Student: The target is bacterial excinuclease ABC subunit A, possibly just one domain of it: MILSYADKETERLSRGERVRRFLPFERVALRKLRQLELAASINDLRIPPGNRLEILQGDRFGQHSIRINDRFRICFRWTSAGPQDVEIVDYH

The starting binder is a nanobody: QWQLVESGGGLVQAGGSLRLSCTASGFTFSNYVMGWYRQTAGNEREWVAFIFTNGFTIYADSVKGRFTISRDNAKNTVYLQMNSLKPEDTAVYYCAALLSSTSELLPEGDIYWGQGTPVTVSS

Folding the sequences together gives this model.
């Protein structure tokens, strides 16, 4: 269960709303948000391997990310109660 | 000790169907994400489908709508129902298991593999 979102557009997408800047990849992003919602452990998010699960550094220390495409990732904090501060981030 | 044994592969004509099975032993099956990969000669293994411990499934775009993954925890078995087969589905199909139940991030090399079962789809 996703506990919180770091931005409102990501939250809108997760609720099934159409978000203009996410339209080109919305099916993939929605699938990965559902994985975050349902993951039983952080290791579930290594599947599929194209997720490229990473531990983030610097300004995002304490966060993880999974890949949507070459430009966008989903960033989040993993907790025992579920993911927090979930956000689609432009990594151009 | 830990074992994954695939079965159900073979030769089938295009448009046909096959059902792959993978029986696990030596570990607590219900704690593992189960999946199928496939490999053609000279290429890396590619994932096909996964089924998570809570029953959630994901599919590669190339097989979505044609393949169905399922699991039976009482029989320690995962299945891949393959319908509307195409010549490009020809590959060796591998069963795979990844531990789900730990809170710690595991090293990337902790996927258990079966021996593979060859599938040939003729035109």
């Amino acid at each position: 269960m996703i506990l919180s979102y770091a931005d409102k557009e990501t939250e809108r997408l997760s609720r099934g709303e159409r978000v203009r800047r996410f339209l080109p990849f919305e099916r993939v992003a929605l699938r990965k948000l559902r994985q975050l919602e349902l993951a039983a452990s952080i290791n579930d998010l290594r599947i599929p391997p194209g997720n490229r699960l990473e531990i983030l550094q610097g300004d995002r220390f304490g966060q993880h990310s999974i890949r949507i495409n070459d430009r966008f990732r989903i960033c989040f904090r993993w907790t025992s109660a579920g993911p927090q501060d979930v956000e689609i981030v432009d990594y151009h | 000790q830990w074992q994954l044994v695939e079965s159900g592969g073979g030769l089938v004509q295009a448009g046909g169907s096959l059902r792959l099975s993978c029986t696990a032993s030596g570990f607590t099956f219900s704690n593992y994400v189960m999946g199928w990969y496939r490999q053609t000669a000279g290429n890396e293994r590619e994932w096909v489908a996964f089924i998570f411990t809570n029953g959630f499934t994901i599919y590669a775009d190339s097989v979505k709508g044609r393949f169905t993954i399922s699991r039976d925890n009482a029989k320690n078995t995962v299945y891949l129902q393959m319908n509307s087969l195409k010549p490009e589905d020809t590959a060796v199909y591998y069963c795979a298991a990844l531990l789900s139940s730990t809170s710690e991030l595991l090293p990337e090399g902790d996927i258990y593999w079966g021996q593979g079962t060859p599938v040939t789809v003729s035109s």

How does it sit?

Tutor: All structures and binding effects here are computed by a predictive model rather than measured. Numbering runs sequentially along each chain, not by an antibody scheme.

The binder's framework W47, CDR2 residues F50, F52 and I58, and CDR3 residue L98 gather around a hydrophobic stretch of the target, I47, P48 and P49. Binder N54 and F56 meet target L38. Further along CDR3, hydrogen bonds reach target S41, N43, D44 and R46.

Student: What does the candidate F50R/N54D do?

Tutor: In CDR2, F50 rests on target I47 and P48, and N54 hydrogen-bonds to the backbone of target L38. The pair is strongly disfavored by the calculation, and no reliable pose emerges. A charge probably suits that hydrophobic patch poorly, though either swap could be responsible.

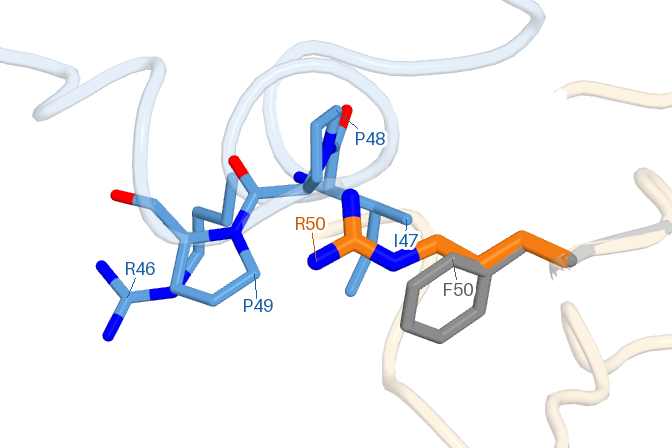
F50R, overlaid on the earlier pose near target I47 and P48, with the old side chain gray, the new one orange and target residues blue. Dashes in these pictures mark polar contacts in a single prediction; only those that persist from model to model count as bonds in the text.

Student: And N54R/S103Q?

Tutor: N54 has that backbone bond, while S103 in CDR3 only grazes target I42. This candidate outperforms the start in silico and becomes the running best. R54 lies against target L38 and A40 and bonds to the A39 backbone. Q103 bonds to target W78 and the A40 backbone, and touches S80. Binder T102 gains a backbone bond to target S41, although binder K64 now sits near the like-charged target R31. Longer side chains plausibly reach more partners, but neither swap can be credited alone.

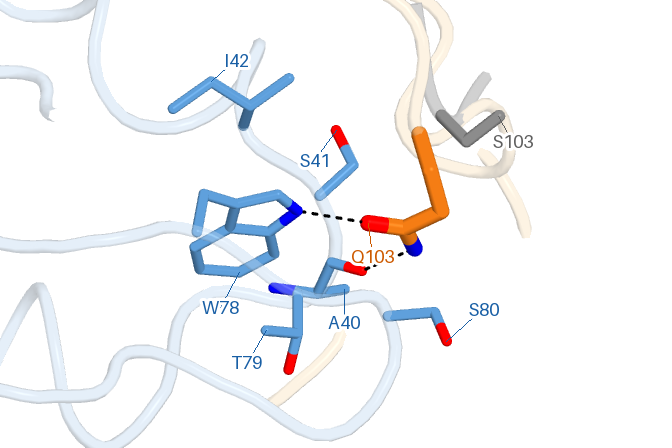
S103Q beside target A40, W78 and S80.

Student: What about R54F/L106N?

Tutor: R54 spans target L38 to A40. L106 in CDR3 leans on target N43 and bonds through its backbone to N43 and R46. The swaps are expected to reduce affinity sharply. The pose shifts, F54 keeps only target L38, N106 has no stable contact, and binder S100 loses its bond to target D44. Leucine may help hold the loop's backbone in place, but the effects are entangled.

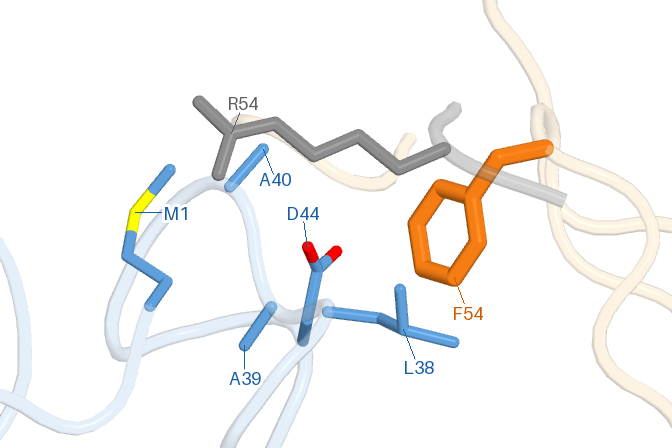
R54F near target L38, A39 and A40.

Student: How does L105Q fare?

Tutor: In the running best, this CDR3 leucine nestles against target I42, R46 and I55. The swap is computed to be unfavorable. Q105 finds no lasting partner, and binder R54, T102 and Q103 lose contacts too. A polar amide seems a poor match for a surface formed by isoleucines.

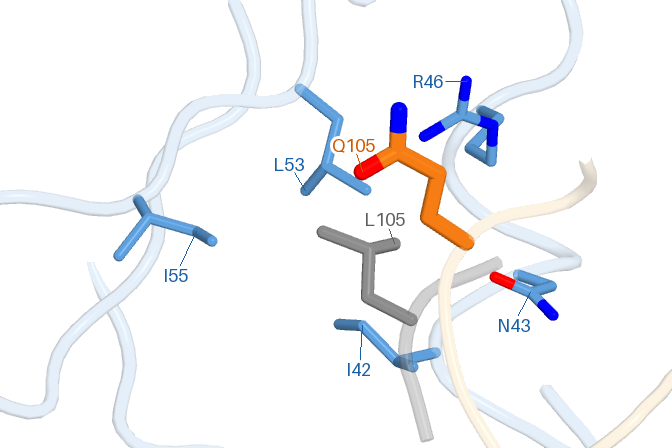
L105Q with target I42, R46 and I55.

Student: What happens with T102P/Q103S?

Tutor: The T102 backbone bonds to target S41, and Q103 reaches target A40, W78 and S80. The candidate underperforms badly in silico, with no dependable placement on the target. Proline may constrain the loop while serine falls short of glutamine's partners, though this pair cannot separate those explanations.

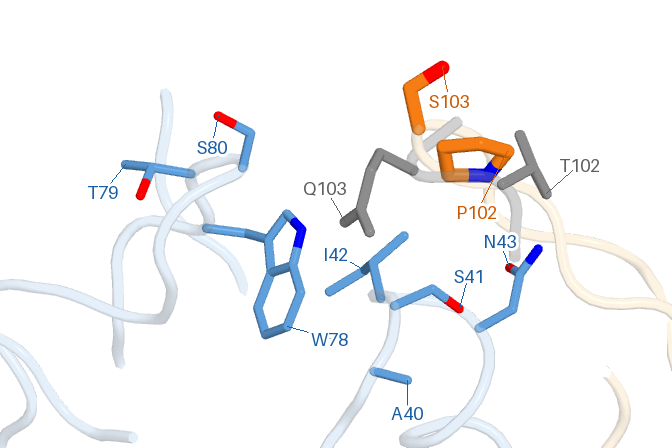
T102P/Q103S near target A40, S41, W78 and S80.

Student: And I58L?

Tutor: I58 in CDR2 touches target I47 and P48. The swap is computed to be roughly neutral and is not kept. Leucine meets the same residues, suggesting that either hydrophobic shape fits.

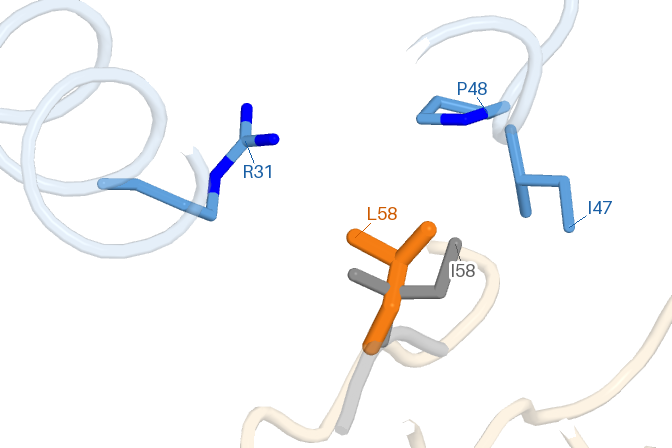
I58L beside target R31, I47 and P48.

Student: What does Q103G do?

Tutor: It removes the side chain that meets target A40, W78 and S80, and it is heavily disfavored by the calculation. Glycine holds no steady contact, binder T102 loses its bond to target S41, and binder R54 leaves target L38. As a lone swap, it suggests that glutamine anchors this part of CDR3, although glycine's flexibility may add to the loss.

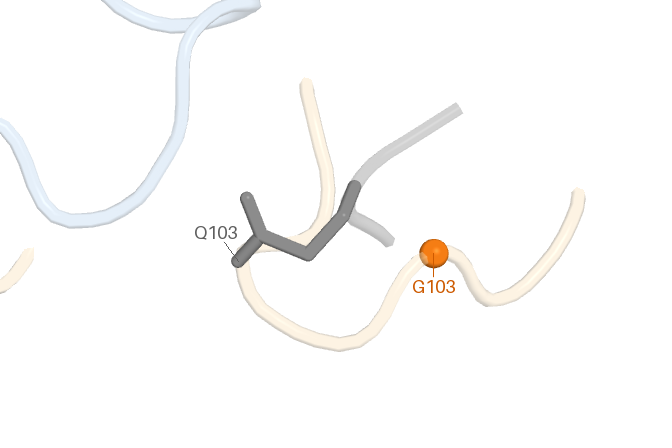
Q103G, with the old binder superimposed on the new pose.

Student: How about S100N/L105I?

Tutor: S100 in CDR3 bonds to target D44, and L105 sits against target I42, R46 and I55. Together the swaps are computed to be very unfavorable. N100 bonds to target S41 and N43 instead, I105 loses target R46, and binder Q103 gives up its hydrogen bonds. Binder S101 gains a backbone bond to target N43, but the new bonds apparently cannot replace the original network.

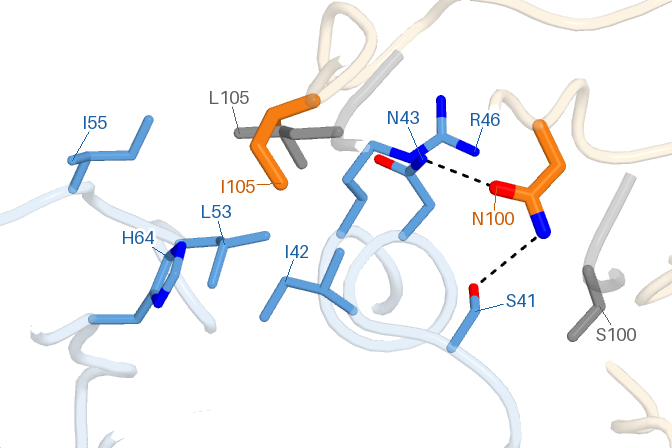
S100N/L105I among target S41, I42, N43, R46 and I55.

Student: And L105V/L106V?

Tutor: L105 covers target I42, R46 and I55, while L106 engages target N43 and R46. This pair is expected to reduce affinity. V105 reaches only target I42, and V106 keeps target N43 but loses the backbone bond to R46. Valine is still hydrophobic, so length and shape probably matter too.

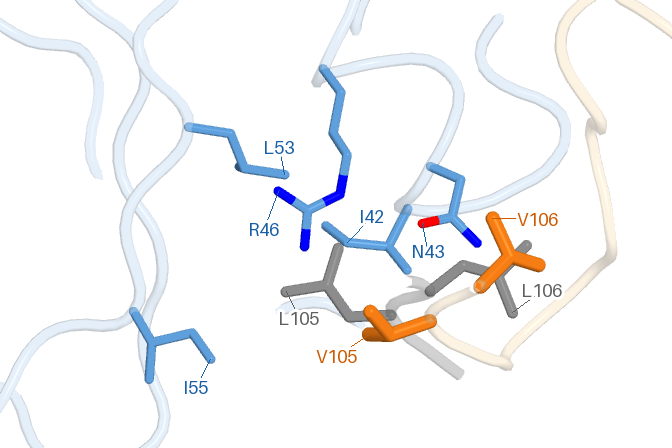
L105V/L106V facing target I42, N43, R46 and I55.

Student: What comes of R54V/T102S?

Tutor: R54 contacts target L38, A39 and A40, and T102 bonds to target S41. The candidate underperforms the running best in silico. V54 retains only target L38, whereas the S102 backbone bonds to both target S41 and N43. That hints at valine's short reach as the cost, without isolating it.

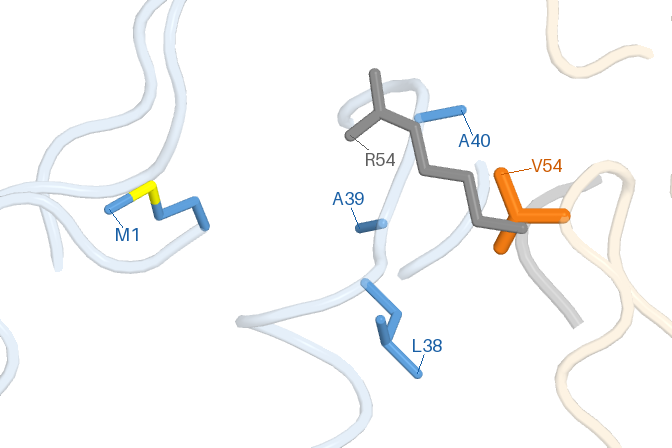
R54V next to target L38, A39 and A40.

Student: What about R54Y/L98R?

Tutor: R54 covers that same stretch, and L98 touches target I47. Predicted affinity is about unchanged, so the running best stays. Y54 lies across target L38, A39 and A40. R98 touches target I47 and R46, close to the latter's positive charge. Tyrosine's ring and arginine's hydrocarbon stem may preserve the packing, or a gain may mask a loss.

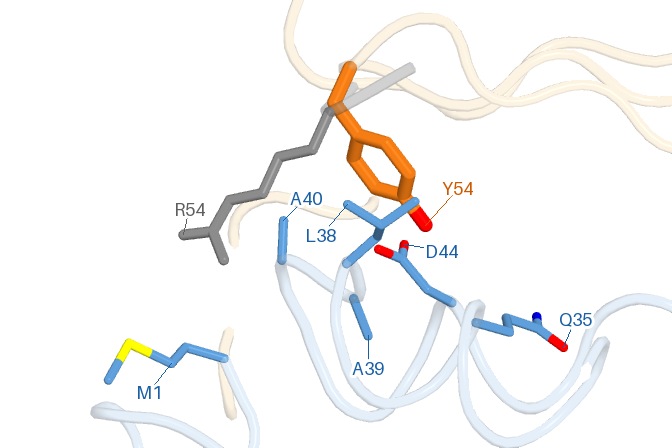
R54Y alongside target L38, A39 and A40.

Student: And T102P by itself?

Tutor: T102 supplies the backbone bond to target S41. The swap is disfavored by the calculation, though less than T102P/Q103S, which implies that Q103S added to that loss. P102 keeps the bond, so the contacts do not explain this result.

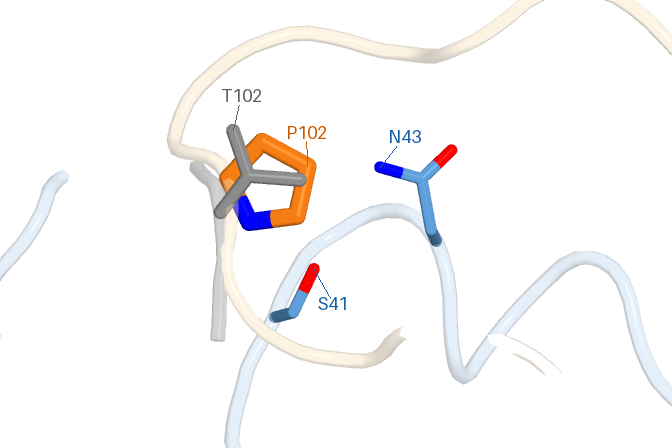
T102P with target S41 and N43.

Student: How does L98D do?

Tutor: L98 rests on target I47. Aspartate here is expected to reduce affinity greatly, and the binder has no trustworthy pose. A short, charged side chain probably cannot cover that isoleucine, whereas arginine could offer its long stem.

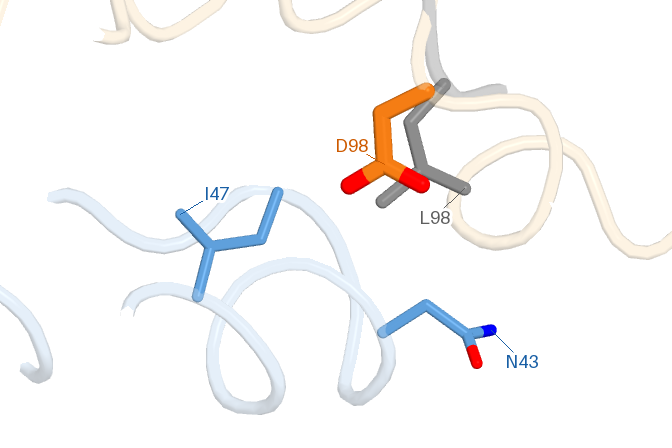
L98D, overlaid on the earlier pose near target N43 and I47.

Student: What of F52N/L106Q?

Tutor: F52 presses on target D44 and I47, and L106 meets target N43 and R46. In silico, the candidate underperforms by a wide margin, leaving its position uncertain. Trading hydrophobic side chains for amides may weaken both loops' hold, but their shares are unknown.

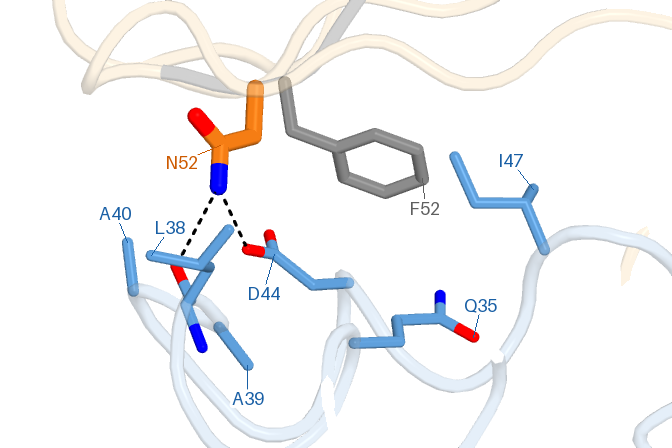
F52N near target L38, D44 and I47.

Student: And I58L/L98I?

Tutor: Both old residues touch target I47, and I58 also meets target P48. The pair is favored by the calculation and becomes the running best. L58 touches target P48, I98 stays on target I47, and binder W47 loses target P49. Since I58L alone is neutral, the gain likely comes from L98I or the combination. The contacts offer no clear reason.

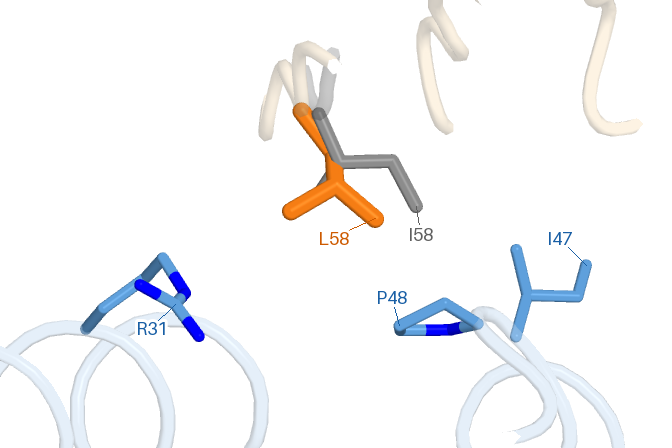
I58L with target R31, I47 and P48.

Student: What does G109N do?

Tutor: G109 in CDR3 has no consistent contact with the target. The swap is expected to enhance affinity and is carried forward. N109 bonds to the backbone of target N43 and lies against R46. Binder P107 gains a backbone bond to target R46, while binder L105 loses touch with that arginine. The added amide plausibly extends the loop's hydrogen-bond network.

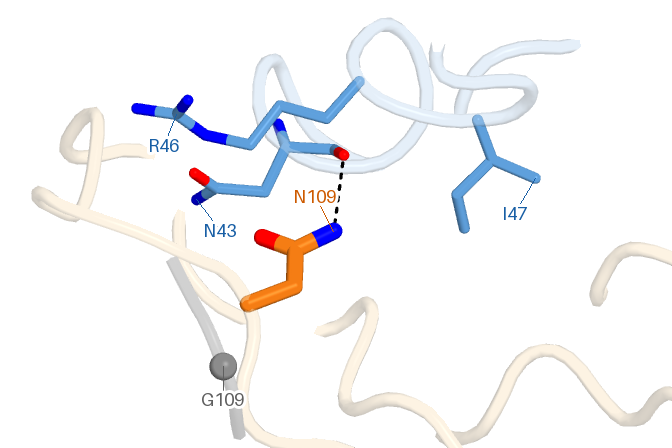
G109N near target N43, R46 and I47, with the old binder superimposed on the new pose.

Student: How about V33I?

Tutor: V33 in CDR1 touches target I47. The swap is computed to be unfavorable. I33 reaches target D44 as well, but binder T102 and N109 lose bonds to target N43, and binder Q103 leaves target S80. The extra bulk may nudge CDR3 out of place.

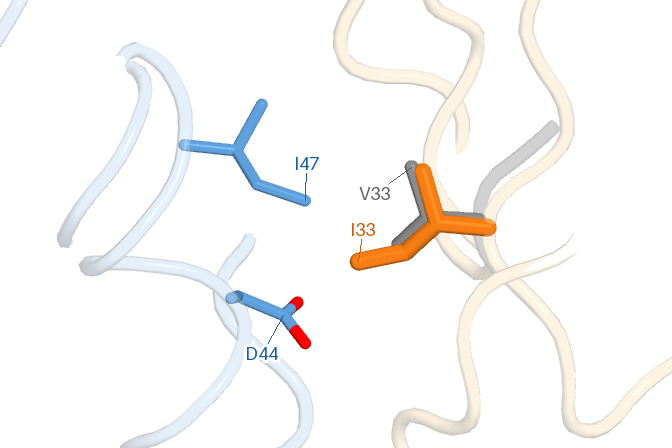
V33I beside target D44 and I47.

Student: Which design comes out best overall?

Tutor: The one carrying N54R/I58L/L98I/S103Q/G109N, which far outperforms the start in silico and has a confidently predicted interface: QWQLVESGGGLVQAGGSLRLSCTASGFTFSNYVMGWYRQTAGNEREWVAFIFTRGFTLYADSVKGRFTISRDNAKNTVYLQMNSLKPEDTAVYYCAAILSSTQELLPENDIYWGQGTPVTVSS

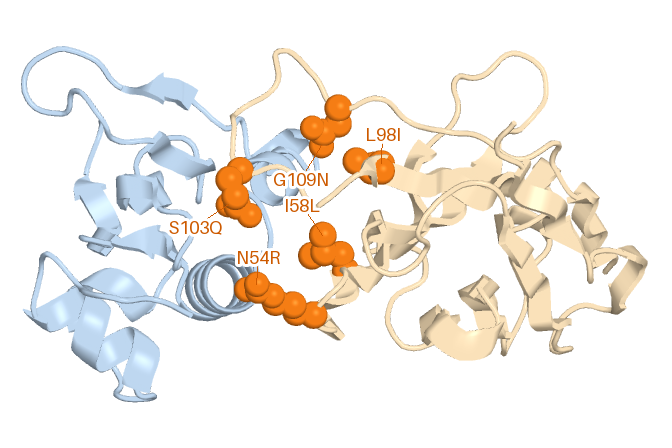
The whole final complex, with the target pale blue, the binder pale orange and side chains that differ from the start as orange spheres.

Student: So what does this target want from a binder?

Tutor: The predictions favor a hydrophobic cover over target I47 and P48, built from the binder's aromatic W47, F50 and F52 and aliphatic V33, L58 and I98. Nearby, binder F56 lies along the target helix from R31 to L38, and position 54 seems to need a side chain that spans target L38 to A40, as arginine and tyrosine do.

In CDR3, they favor S100 for bonding to target D44, Q103 for reaching target A40 and W78, L105 against target I42 and I55, and N109 at target N43 and R46. The backbone of T102, E104, L106 and P107 adds bonds to target S41, N43 and R46.

They argue against aspartate at binder position 98, proline at 102, glycine at 103, glutamine at 105 and isoleucine at 33. Polar replacements at 50, 52 and 106 also look risky, though that evidence comes only from paired swaps. Above all, they disfavor gaining a local contact at the expense of the CDR3 hydrogen-bond network.